# Antibody mutants against a ubiquitin-like domain protein

The target is a ubiquitin-like domain-containing protein from Agaricomycetes, whose residues appear without a prefix: MGVGEEGEDIKPKLNVNIEYEGQICTMKLKSVTPFAKVFQAAEKRFNKEPGTLKFLFEGQRLRAEMTPAEVAMEDGDTIDAHLEQLGGAHCGQSMAST

The starting antibody Fv, with heavy (H:) and light (L:) chains each numbered sequentially, is: VH: QVQLQESGPGLVKPSETLSLTCTVSGFSISKSSLHWVRQAPGKGLEWLGVIDGKVITTYNTPFTSRLTISVDTSKNQFSLKLSSVTAADTAVYYCARERTRGFSHWGQGTLVTVSS VL: EIVLTQSPDFQSVTPKEKVTITCRASQSISIYLHWYQQKPDQSPKLLINHASILQSGIPSRFSGSGSGTDFTLTINSLEAEDAATYYCQQSNSLPLTFGQGTKLEIK

All structures and binding effects here are model predictions, so experiments might show something different.

1. What does L:N49K, a lysine in the light-chain framework just before CDR-L2, do? Prediction: the mutant ranks worse than the starting design. The asparagine only grazes the target's T78, and with lysine the complex can no longer be modelled reliably. A longer, charged side chain may be hard to fit here, though so faint a contact explains little. The starting sequence remains the working design.

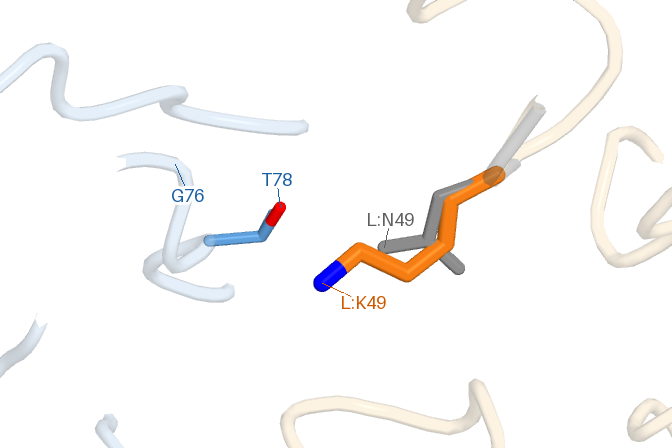
L:N49K is shown near G76 and T78, with the old side chain in gray, the new one in orange and target residues in blue. The close-ups each come from a single predicted structure, whose polar contacts are dashed; a bond that most other predictions lack is treated as absent in the text.

2. How does CDR-L1 respond to a large aromatic residue, L:I31W? Prediction: computed binding goes down. The isoleucine rests against E19, G22 and I24, whereas the tryptophan mutant has no dependable placement on the target. A compact aliphatic side chain probably matches this small patch better than a broad, rigid ring, and L:I31 stays.

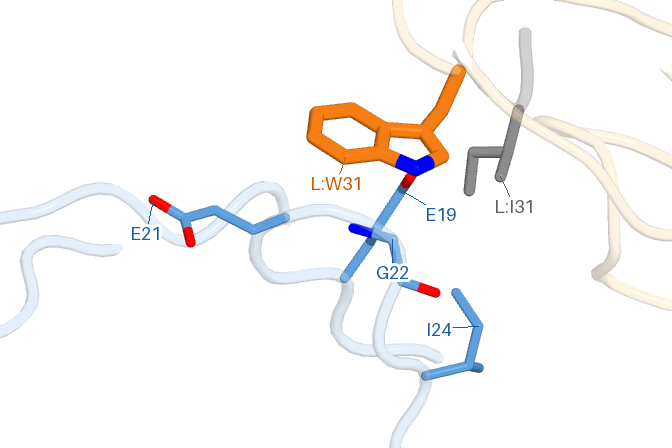
L:I31W is shown with target residues E19, E21, G22 and I24.

3. What happens with H:R99H in CDR-H3? Prediction: this mutant is expected to bind worse. The arginine forms salt bridges with E74 and D77, lies against E74 and donates a hydrogen bond to the backbone of A72. The mutant's pose is too uncertain to read contacts from, but histidine is shorter and mostly neutral, so it is unlikely to serve this acidic loop as well. The arginine is kept.

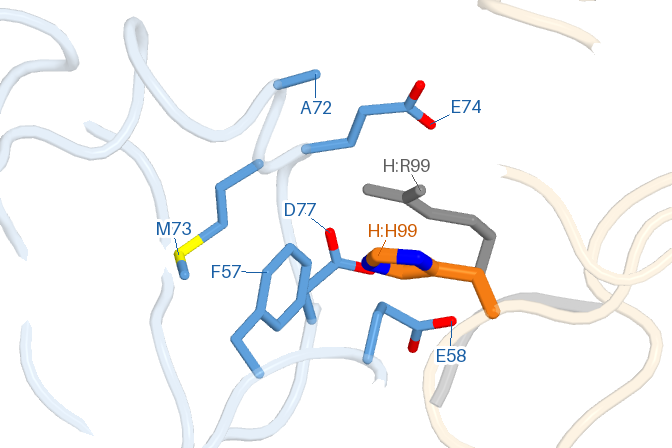
H:R99H is laid onto the earlier design's pose, near target residues A72, E74 and D77.

4. What comes of H:S104R, further along CDR-H3? Prediction: computed binding goes up. The serine has no consistent contact with the target, while the arginine reaches D77 and forms a salt bridge. The antibody shifts its pose and L:Y32 loses its packing against E19, but the added charge pairing seems to outweigh that cost. H:S104R enters the working design.

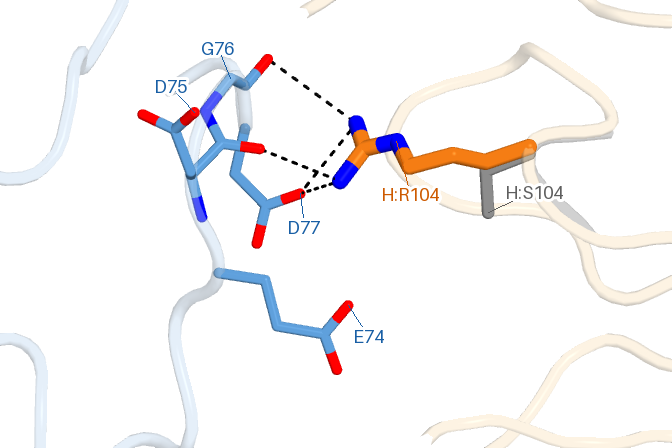
H:S104R is shown with target residues E74, D75, G76 and D77.

5. With H:R104 in place, how does H:R99N fare? Prediction: it ranks far worse than the working design. The mutation removes the arginine that pairs with E74 and D77 and bonds to the A72 backbone, and no trustworthy pose emerges. Asparagine can form hydrogen bonds but lacks both reach and charge. Apparently H:R104 cannot cover for H:R99, so both arginines stay.

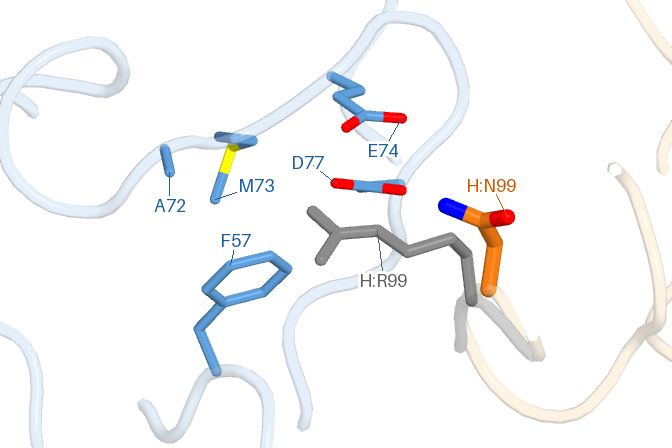
H:R99N is laid onto the earlier design's pose, near target residues A72, E74 and D77.

6. Does swapping isomers in CDR-L2, L:I53L, make a difference? Prediction: the leucine mutant ranks better. Like isoleucine, leucine sits against N17 and I24, and the changes appear elsewhere. H:T100 gains a hydrogen bond to the T78 backbone, H:R104 adds a salt bridge with E74, and L:Y32 again rests against E19. Moving the side chain's branch one carbon outward may let the whole interface seat more comfortably. L:I53L is carried forward.

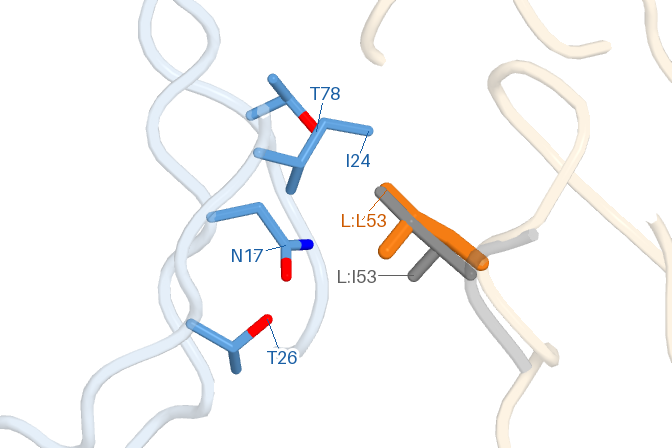
L:I53L is shown with target residues N17, I24, T26 and T78.

7. What if one positive residue replaces another, as in H:R104K? Prediction: the mutant is modelled as a worse binder. Arginine pairs with both E74 and D77, whereas lysine instead makes a hydrogen bond to the backbone of D75. Charge alone thus seems insufficient. Arginine's flat guanidinium group spreads its hydrogen-bond donors widely, which probably helps it span neighbouring carboxylates. The working design keeps H:R104.

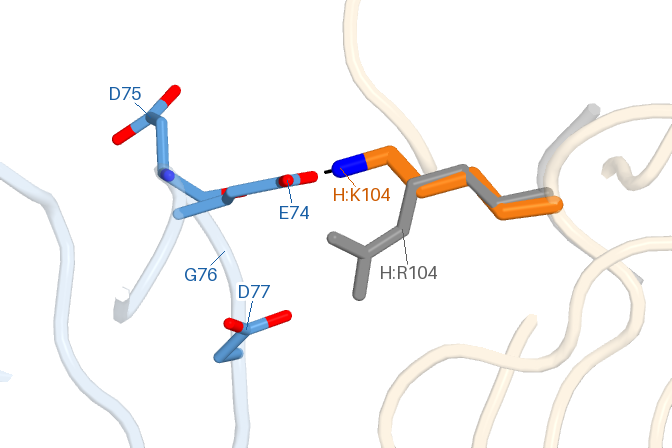
H:R104K is shown with target residues E74, D75, G76 and D77.

8. What follows when H:G53I gives a CDR-H2 glycine a side chain? Prediction: computed binding goes up. Glycine makes no lasting contact, and isoleucine only brushes E58. Meanwhile H:R99 stops packing against E74 but keeps its salt bridges. These contacts do not explain the gain, though replacing a flexible glycine might steady the loop. H:G53I joins the working design.

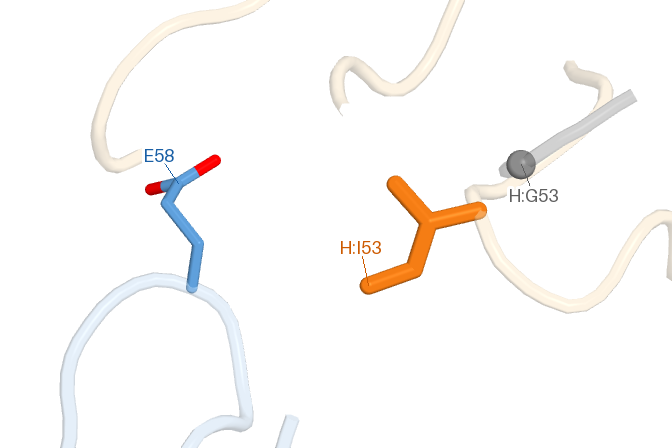
H:G53I is shown with target residue E58.

9. How does a small polar residue do in CDR-L1, with L:I31S? Prediction: it ranks worse. Serine forms a hydrogen bond to E19 but gives up the isoleucine's packing against E19, G22 and I24. The pose moves, L:Y32 loses its hold on E19, and H:T100 loses its bond to the T78 backbone. H:R101 gains a salt bridge with D80, but H:E98 comes close to the similarly negative E58. The isoleucine, which is retained, appears to help position the entire antibody.

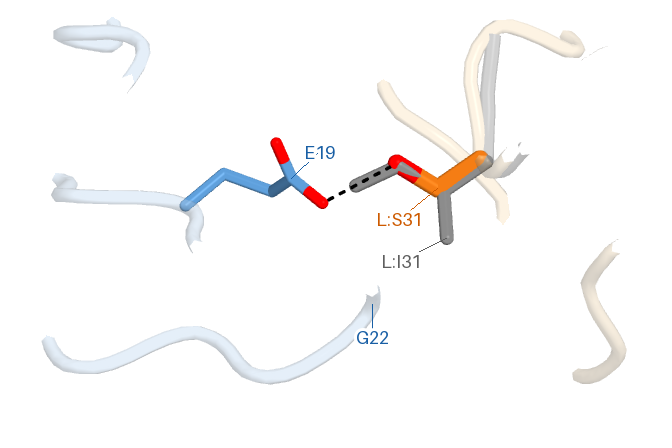
L:I31S is shown near target residues E19 and G22, with the old binder laid onto the new pose.

10. What is the effect of a longer polar side chain in CDR-H3, H:T100Q? Prediction: computed binding goes down sharply. Threonine nestles against F57, D77 and T78, bonds to the T78 backbone and uses its own backbone to bond to E58. Glutamine preserves most of this and even adds a hydrogen bond to E58, but the packing against F57 disappears, as does that of L:Y32 against E19. The snug fit of a short, branched residue beside the aromatic ring is probably worth more than the extra polar contact. H:T100 stays.

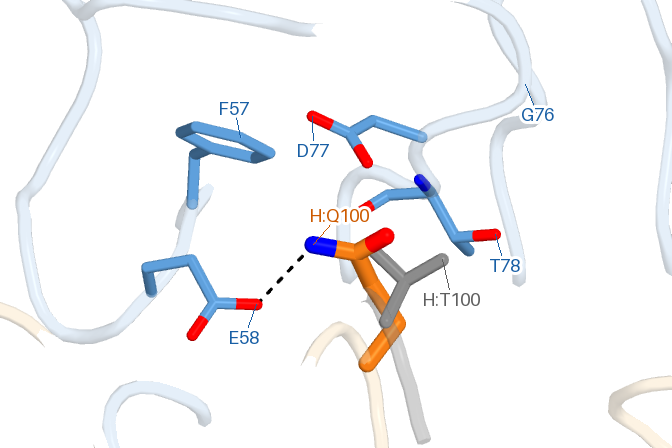
H:T100Q is shown with target residues F57, E58, D77 and T78.

11. How does CDR-L2 take a proline, L:L53P? Prediction: this mutant is expected to bind worse. Proline still meets N17 and I24. Elsewhere, H:R99 regains its packing against E74, H:R104 bonds to the G76 backbone and L:S56 bonds to D75, but L:Y32 loses both its hydrogen bond and its packing with E19. That loss, or the constraint proline places on the backbone, may outweigh the new contacts. Leucine remains in the working design.

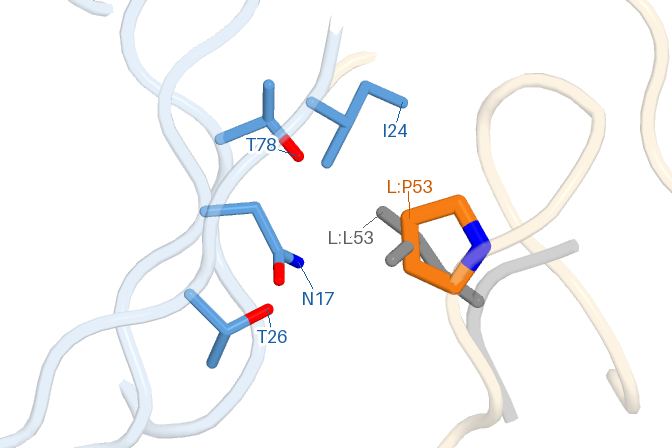
L:L53P is shown with target residues N17, I24, T26 and T78.

12. What does H:R99H do now that the working design carries H:G53I + H:S104R + L:I53L? Prediction: it again ranks worse. This time the contacts can be read: histidine touches D77 and forms a hydrogen bond with it. Gone are the arginine's salt bridges with E74 and D77, its bond to the A72 backbone, and the bond from H:T100 to the T78 backbone. This supports the idea that the position needs length as well as charge, and H:R99 is kept.

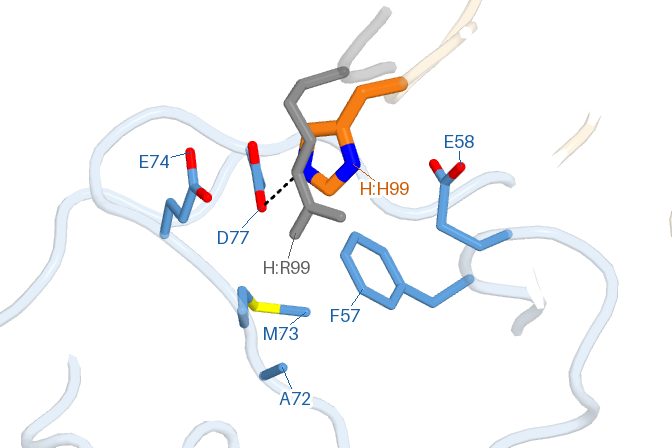
H:R99H is shown with target residues including A72, E74 and D77.

13. Does an extra methyl group in CDR-L1, L:S30T, matter? Prediction: computed binding is essentially unchanged. Serine only skims G22, and threonine has no persistent contact. H:R99 recovers its packing against E74 with no evident benefit. The position seems peripheral enough to tolerate a conservative swap, and the working design keeps its serine.

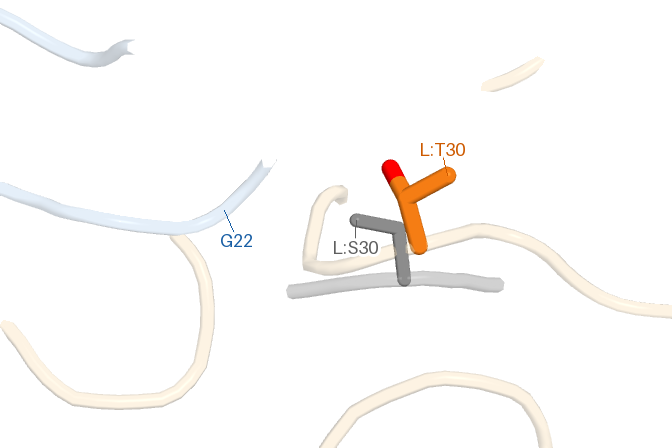
L:S30T is shown with target residue G22.

14. What about a polar ring at the next position, L:I31H? Prediction: the mutant ranks far worse. Where isoleucine fits closely against E19, G22 and I24, histidine makes only glancing contact with E19, E21 and G22. The pose shifts, H:R99 and H:R104 both lose their salt bridges with E74, H:T100 loses its bond to the T78 backbone, and H:E98 approaches the like charge of E58. A poor fit on the light chain seems to unsettle the heavy chain too, so L:I31 stays.

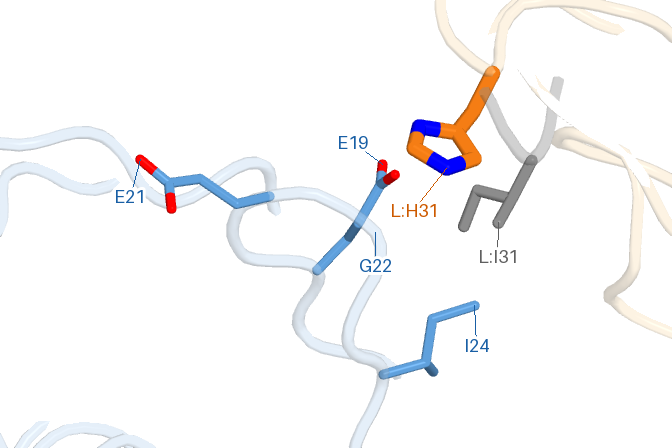
L:I31H is shown with target residues E19, E21, G22 and I24.

15. What happens when H:R104A trims a CDR-H3 side chain to a methyl group? Prediction: computed binding goes down. Alanine makes no stable contact, so this position's salt bridges with E74 and D77 vanish. H:R101 picks up a salt bridge with D80 and H:R99 leans against E74, while H:E98 moves near E58, where the charges may repel. The new contacts apparently do not replace the arginine's, and the mutation is dropped.

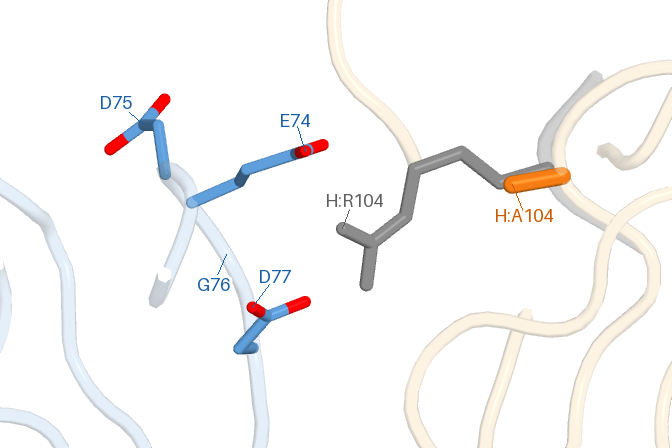
H:R104A is shown with target residues E74, D75, G76 and D77.

The best design overall is H:G53I + H:S104R + L:I53L. It is predicted to bind far better than the starting design, and its interface is modelled with confidence.

Its sequence is: VH: QVQLQESGPGLVKPSETLSLTCTVSGFSISKSSLHWVRQAPGKGLEWLGVIDIKVITTYNTPFTSRLTISVDTSKNQFSLKLSSVTAADTAVYYCARERTRGFRHWGQGTLVTVSS VL: EIVLTQSPDFQSVTPKEKVTITCRASQSISIYLHWYQQKPDQSPKLLINHASLLQSGIPSRFSGSGSGTDFTLTINSLEAEDAATYYCQQSNSLPLTFGQGTKLEIK

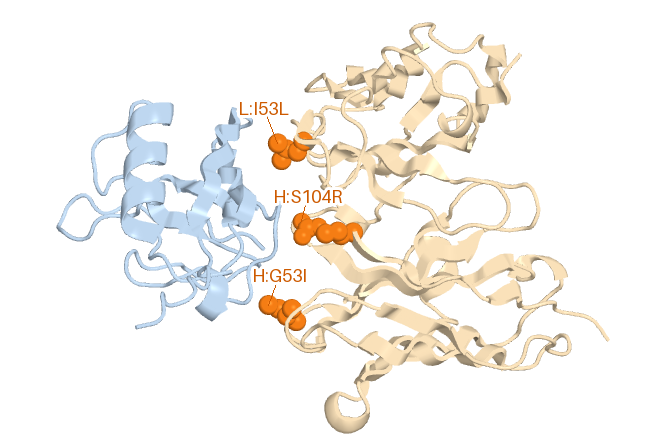
The whole final complex is shown with the target in pale blue, the binder in pale orange and the side chains that differ from the start as orange spheres.

The predictions favor a binder that presents arginines to the target's acidic loop. H:R97 pairs with E74, while H:R99 and H:R104 each engage E74 and D77. Histidine or asparagine in place of H:R99 ranks worse, as does lysine or alanine in place of H:R104, suggesting that shape and reach count alongside charge. Between those two arginines, the compact H:T100 is strongly preferred to glutamine beside F57, D77 and T78.

On the light chain, the predictions favor medium-sized aliphatic side chains around the target's I24: isoleucine at L:31 and leucine at L:53. L:Y32 against E19 and L:H50 against T78 complete this surface, although they, like H:R97, are not tested by mutation. At the edge of the interface, isoleucine is favored over glycine at H:53 for reasons the contacts leave open.

The models argue against tryptophan, serine or histidine at L:31, proline at L:53 and lysine at L:49. They also suggest caution with any change that brings H:E98 near E58. Several lower-ranked mutants gain a hydrogen bond or salt bridge, so a new polar contact is best weighed against the packing and charge pairs it displaces.